Designing a minibinder against Allograft inflammatory factor 1-like

The target is Allograft inflammatory factor 1-like: MSGELSNRFQGGKAFGLLKARQERRLAEINREFLCDQKYSDEENLPEKLTAFKEKYMEFDLNNEGEIDLMSLKRMMEKLGVPKTHLEMKKMISEVTGGVSDTISYRDFVNMMLGKRSAVLKLVMMFEGKANESSPKPVGPPPERDIASLP

The starting minibinder is: SLKEIYEKKKEELYKELKKTLKEVKKIASKEEMREVKSDVKVIVKVRNYMPDKEYIKHMKKLIKGLKKGVKNGDNKQVREIINKVAKKMSKELN

Folding the sequences together gives this model.
């Protein structure tokens, strides 16, 4: 091993293997969706599923590789729109049909292809934008304070 | 300049949104209004991550739909326009 990069590859090697295993699992799930008659009319489904897999892998997932309450809490806090514990549980329940406390990749794909949970979709898309460092947001007038909404 | 025009328009739309939300409060239950406010806060935050022209377009649609829901006394229509705008915004960020 050599130089500063060897420590990063060694330190990330076990994490990288888990990430590769997770990616393989998600790719297998994507193949199931490609064969699913429910989505046979979906335009550009292979491209969408590839993007969904990549997006899902970007989230701060729990040890089981799923979006949990803490993942959602951190997303909301990063966006500056914190929600209560109960509000977030309700959002998860709406996506999962109430059968799980976590959003699996299958739940995520069904949400992204469906019409419900549109605000949660928006949060998840913007979480990625917040990570990409953007030009300084415009400093609007004092009435821009979100907390001041009636 | 074009930037100044957009900033002025965004300010106008924010004031109109606040006024419209006060009208929604008159037709919504306490719980319904809390959910509307929470979701609209997410939509307003998008202004930091979207081109001004597109953001303004979505805000106009949101306000128009909220006013229609208020006119009809129908919080379901209020929820529907919020979801429609959020869905459209999420697609435009990909």
């Amino acid at each position: 091993m050599s130089g500063e990069l060897s420590n990063r590859f060694q330190g990330g090697k076990a994490f990288g293997l888990l990430k590769a295993r997770q990616e393989r699992r998600l790719a297998e799930i994507n193949r199931e969706f490609l064969c699913d008659q429910k989505y046979s009319d979906e335009e550009n489904l292979p491209e969408k599923l590839t993007a969904f897999k990549e997006k899902y892998m970007e989230f701060d997932l729990n040890n089981e590789g799923e979006i949990d309450l803490m993942s959602l809490k951190r997303m909301m806090e990063k966006l500056g729109v914190p929600k209560t514990h109960l509000e977030m549980k309700k959002m998860i329940s709406e996506v999962t049909g109430g059968v799980s406390d976590t959003i699996s990749y299958r739940d995520f794909v069904n949400m992204m292809l469906g019409k419900r949970s549109a605000v949660l979709k928006l949060v998840m898309m913007f979480e990625g934008k917040a990570n990409e460092s953007s030009p300084k947001p415009v400093g609007p007038p004092p009435e821009r304070d979100i907390a001041s909404l009636p | 300049s074009l930037k100044e025009i957009y900033e002025k328009k965004k300010e106008e739309l924010y004031k109109e949104l606040k006024k419209t939300l006060k009208e929604v409060k008159k037709i919504a239950s306490k719980e319904e209004m809390r959910e509307v406010k929470s979701d609209v806060k997410v939509i307003v935050k998008v202004r930091n991550y979207m081109p001004d022209k597109e953001y303004i377009k979505h805000m106009k649609k949101l306000i128009k739909g909220l006013k229609k829901g208020v006119k009809n006394g129908d919080n379901k229509q209020v929820r529907e326009i919020i979801n429609k705008v959020a869905k459209k915004m999420s697609k435009e960020l990909n």

All structures and binding effects described here are computed predictions, not laboratory measurements.

The first candidate, K18Y/A86I, underperforms the starting design in silico. Binder K18, on helix 1, originally rests against target P150, while A86, on helix 4, nestles against target A118, V119 and L122. Branched isoleucine may be too bulky for alanine's place, but the mutant cannot be positioned reliably, and either mutation could be responsible. The starting design remains the incumbent, the best so far.

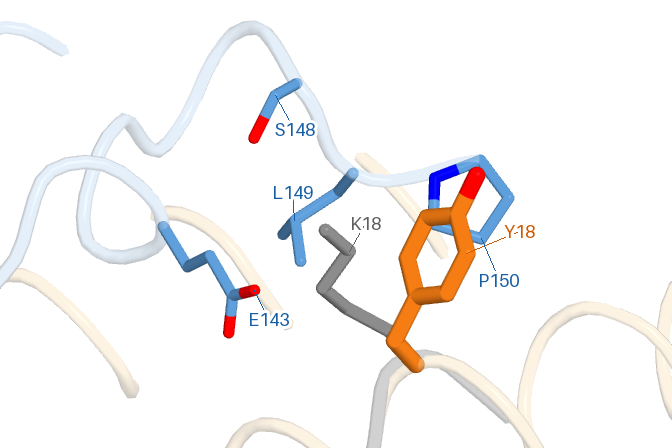
K18Y overlaid on the earlier pose near target S148, L149 and P150, with the old side chain gray, the new one orange and target residues blue. These views use one predicted model apiece and draw its polar contacts as dashes; the description keeps to bonds found in a majority of the models.

I43Y/K45L, both on helix 2, comes out behind in the prediction. Binder I43 only grazes target L122, whereas K45 lies against target L79 and I146. Leucine keeps some of lysine's hydrocarbon character but lacks its reach and charged tip. That may matter, as may the bulk of tyrosine, but the modelled complex is too uncertain to tell.

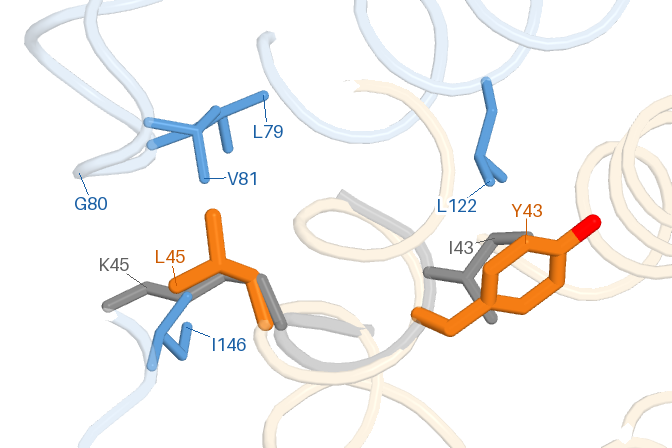
I43Y/K45L overlaid on the earlier pose, with target L79, L122 and I146.

Y14Q, on helix 1, outperforms the incumbent in silico by a wide margin. The tyrosine touches target R144 and L149 and hydrogen-bonds to S148 and the D145 backbone; glutamine makes no lasting contact. Elsewhere, binder K41 gains target V81, and K45 gains target F126 and a hydrogen bond to the L79 backbone, although binder K22, Y49 and M89 lose contacts. The benefit may therefore be indirect, through better seating of helix 2. Y14Q is carried forward.

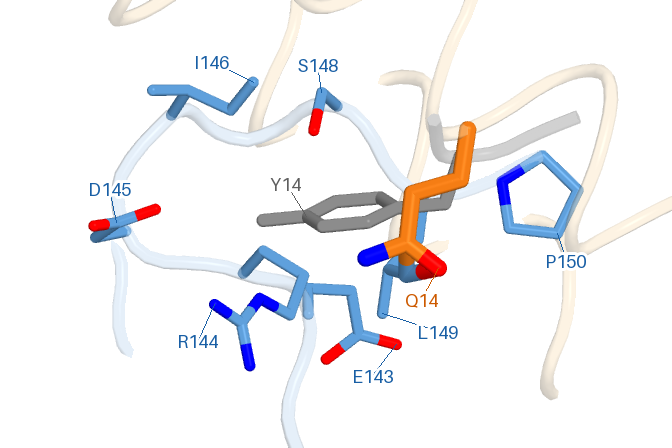
Y14Q with target R144, D145, S148 and L149.

L17S/L93D is predicted to bind more weakly than the new incumbent. Binder L17, on helix 1, has no regular target partner, and serine there merely brushes target I146. On helix 4, L93 lightly touches target L122, M125 and F126, contacts that aspartate gives up. Binder K45 also loses its recent gains. A carboxylate probably suits this hydrophobic patch poorly, though serine might also destabilize helix 1.

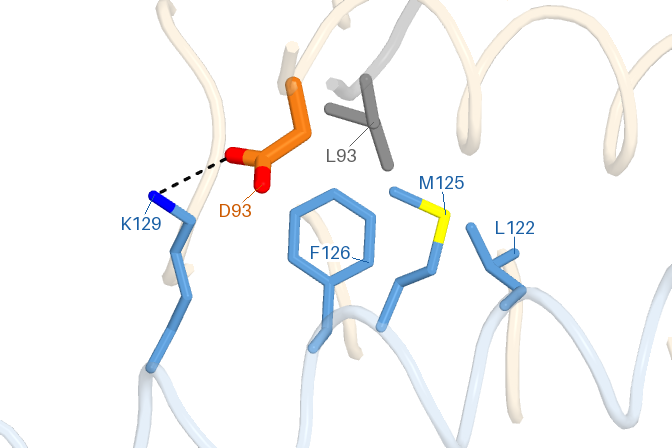
L93D with target L122, M125, F126 and K129.

R34S/R47H falls far behind in the prediction. Both arginines sit on binder helix 2, where R34 forms a salt bridge with target E87 and R47 leans on target E143. No dependable arrangement emerges for the mutant. Removing long, positive side chains beside acidic residues is a plausible cause, but the two effects cannot be separated.

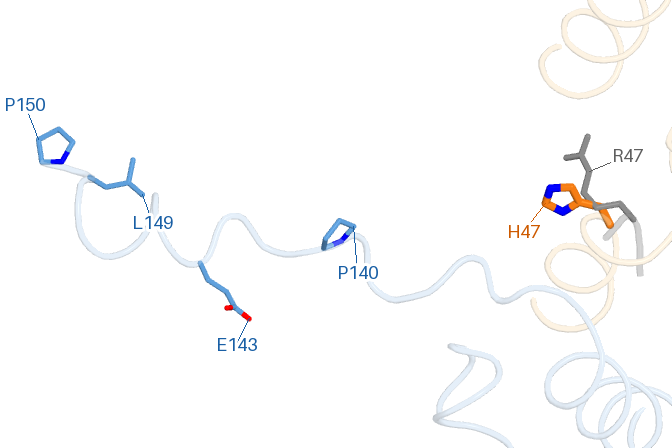
R47H with target P140, E143, L149 and P150.

K10Y/V46E underperforms heavily in silico. Binder K10, on helix 1, makes no persistent target contact, but V46, on helix 2, sits against target L122 and F126. The mutant's placement is unresolved. Burying glutamate against these nonpolar residues would probably be costly, although a contribution from the tyrosine cannot be excluded.

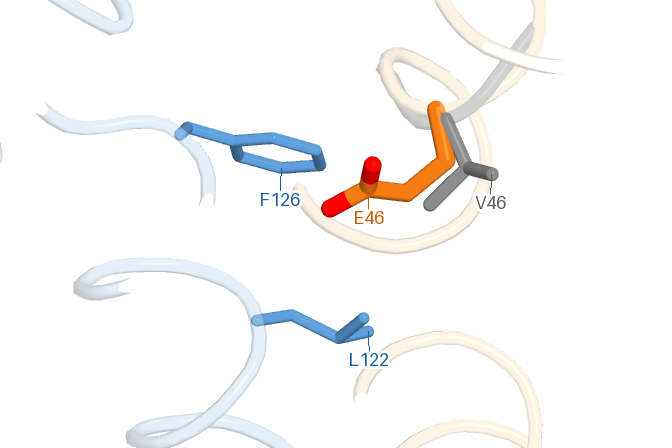
V46E overlaid on the earlier pose, with target L122 and F126.

With V44H, on helix 2, predicted binding is weaker. The incumbent's valine has no stable target contact, while histidine reaches target L149. Binder S90 and L93 gain contacts too, but K45 loses target F126 and its hydrogen bond to L79, and binder A86 loses target L122. The new contacts apparently fail to repay those displaced.

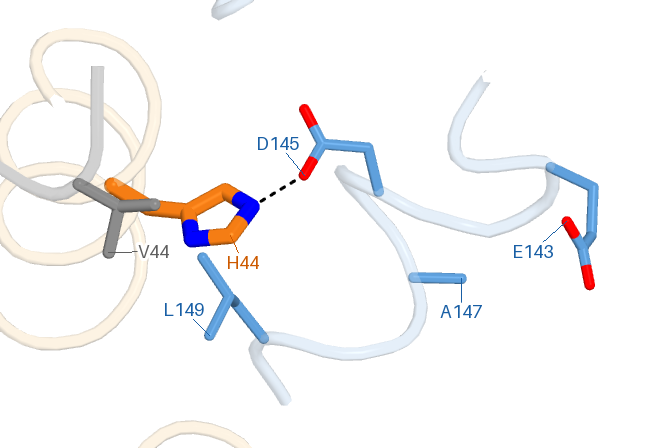
V44H with target E143, D145, A147 and L149.

D39Y, also on helix 2, is predicted to bind much more weakly. The aspartate forms a salt bridge with target K83 and touches V119. Tyrosine still touches both but cannot pair charges. The binder shifts, losing the salt bridge from its E35 to target K90 and some packing by its R34 and K41. This single mutation suggests that a compact acid here holds the helix in register.

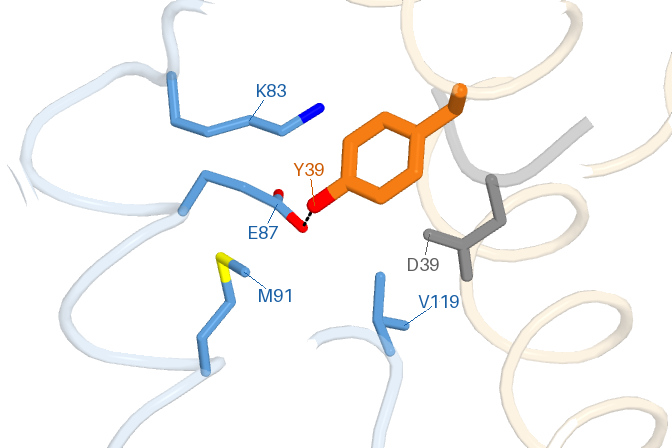
D39Y with target K83, E87, M91 and V119.

L13I/R47N trails the incumbent by a large margin in silico. Binder L13, on helix 1, does not consistently meet the target, whereas R47 lies against target E143. The mutant's contacts cannot be assigned with confidence. Both candidates that replace R47 with something shorter fare very poorly, hinting that its length or charge matters, but neither changes it alone.

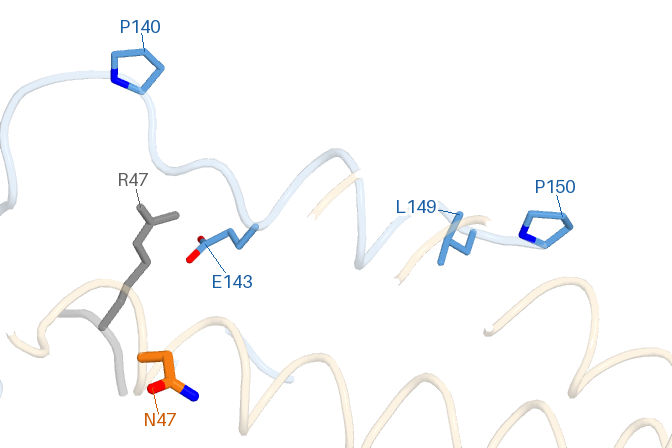
R47N with target P140, E143, L149 and P150.

N83R, on helix 4, comes out far behind in the prediction. The asparagine just skims target S117 and A118, and the arginine variant yields no trustworthy complex. Such light contact does not explain so large a loss; crowding, or repulsion from nearby target K115 and R116, is one possibility.

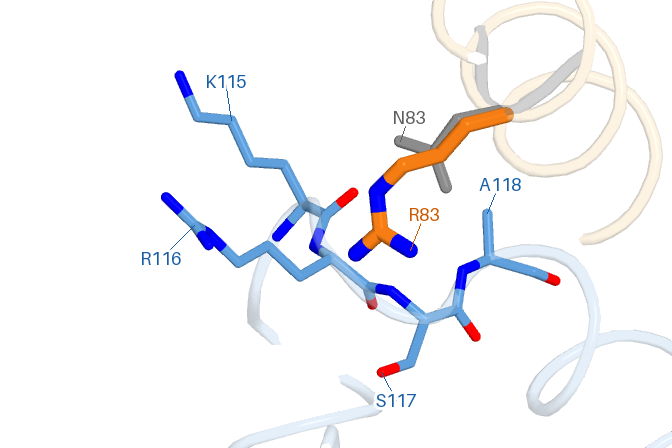
N83R overlaid on the earlier pose, with target K115, R116, S117 and A118.

For M59R/L93R, the prediction is much weaker binding. Binder M59, on helix 3, has no settled target contact, and L93 borders target L122, M125 and F126. Where the mutant sits is unclear. As with aspartate, a charge at position 93 may suit that patch poorly, though M59R could instead disturb the binder's own fold.

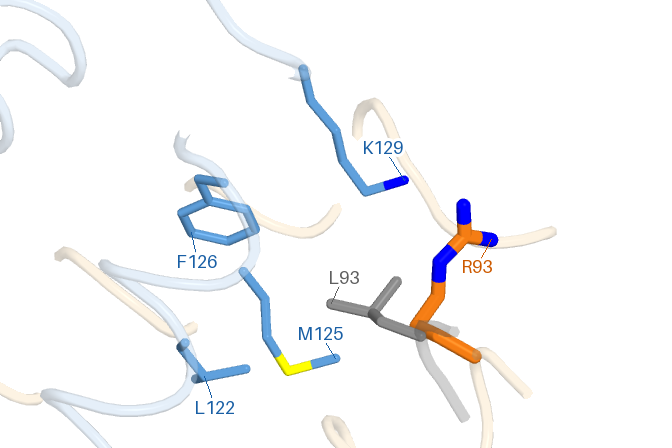
L93R overlaid on the earlier pose, with target L122, M125, F126 and K129.

S90T, on helix 4, underperforms in silico. Serine fits against target L122 and M125; threonine retains both and adds K121, but the binder moves on the target. The extra methyl group may be awkward where the surfaces approach closely.

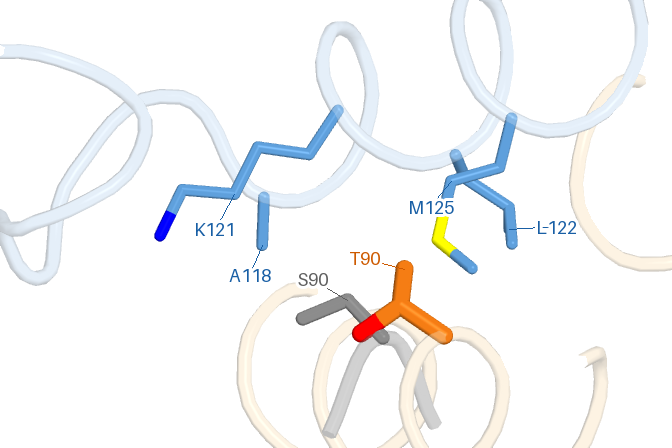
S90T with target A118, K121, L122 and M125.

K10F, on helix 1, is predicted to bind more weakly. Neither side chain holds a target contact, so local interactions offer no explanation. The binder nevertheless shifts: its Y49, M89 and S90 gain contacts, while K45 loses the hydrogen bond to target L79 and A86 parts from target L122.

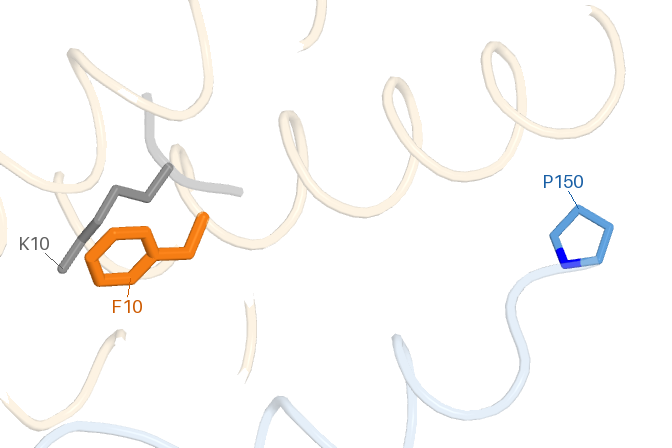
K10F with target P150.

Q14Y/K87E comes out ahead in the prediction. Unlike glutamine, the restored tyrosine on helix 1 faintly touches target R144. On helix 4, binder K87 lies against target K115, pairing like charges, whereas glutamate forms a salt bridge with target K121. This candidate differs from the starting design only by K87E, yet beats an incumbent already far ahead of that design. K87E is thus favorable when Y14 is present, probably through charge complementarity, while the value of restoring tyrosine remains unknown. Both mutations are carried forward.

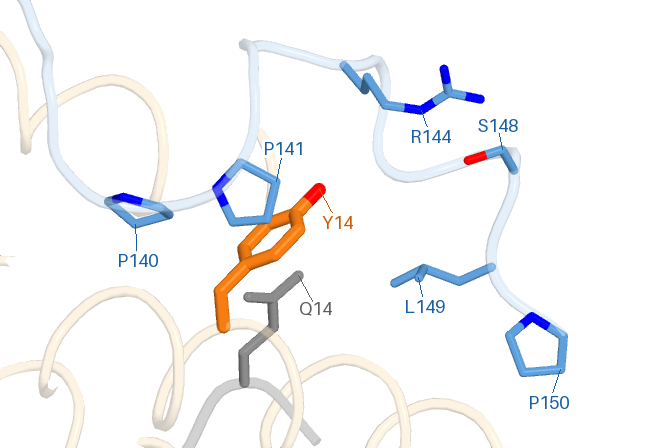
Q14Y with target R144, S148, L149 and P150.

E31D/I82V is predicted to bind more tightly than that incumbent. Neither acid at binder position 31, on helix 2, engages the target steadily. On helix 4, I82 grazes target V119, and the shorter valine loses that touch. Elsewhere, binder Y14 gains target L149, binder L21 and K37 gain contacts with target P150, and binder S90 loses target K121. A subtle resettling may help, but the mutated residues' contacts do not explain the gain, and neither can be credited alone. Both are kept.

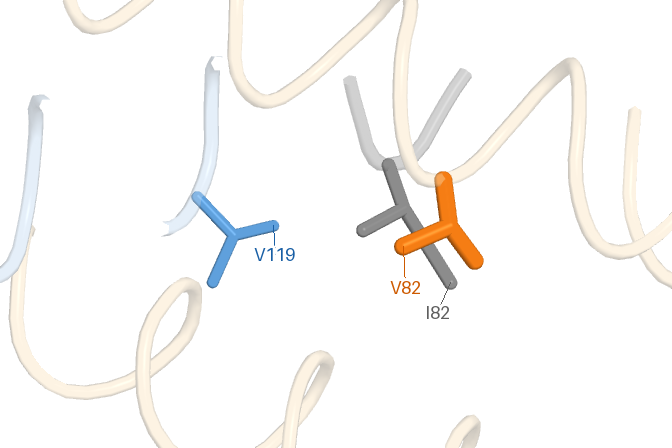
I82V with target V119.

The best design overall carries E31D/I82V/K87E relative to the start, which it far outperforms in silico, and its interface is modelled with confidence. Its sequence is: SLKEIYEKKKEELYKELKKTLKEVKKIASKDEMREVKSDVKVIVKVRNYMPDKEYIKHMKKLIKGLKKGVKNGDNKQVREIVNKVAEKMSKELN

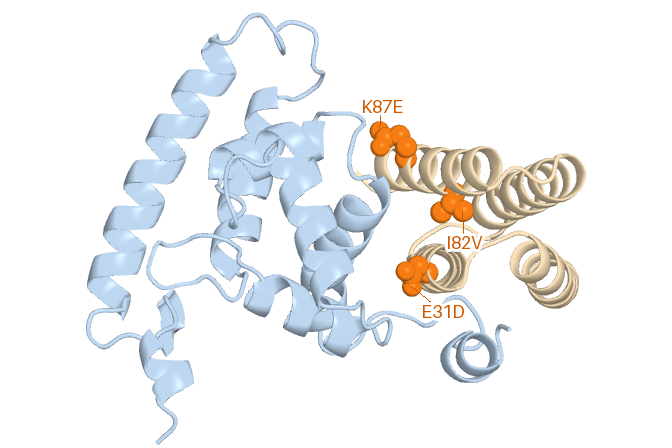
The final complex, with the target pale blue, the binder pale orange and the side chains of E31D/I82V/K87E as orange spheres.

The predictions favor a binder whose helix 2 carries the interface. It needs nonpolar side chains at V42 and V46 for the surface around target L122 and F126, with aromatic Y49 alongside. A long hydrogen-bond donor at K45 reaches the target L79 backbone, a bond that several losing candidates give up. Charges should be complementary: binder R34, E35 and D39 pair with target E87, K90 and K83 respectively, with the clearest evidence for D39.

On helix 4, the predictions favor small residues at binder positions 86 and 90, an acid at 87 facing target K121, and probably a hydrophobic residue at 93. Helix 1, helped by binder K37, cradles target L149 and P150. They disfavor tyrosine at binder position 39, arginine at 83, threonine at 90, histidine at 44 and phenylalanine at 10. On the less certain evidence of paired mutations, they also argue against placing charge at 46 or 93 and against shortening R47.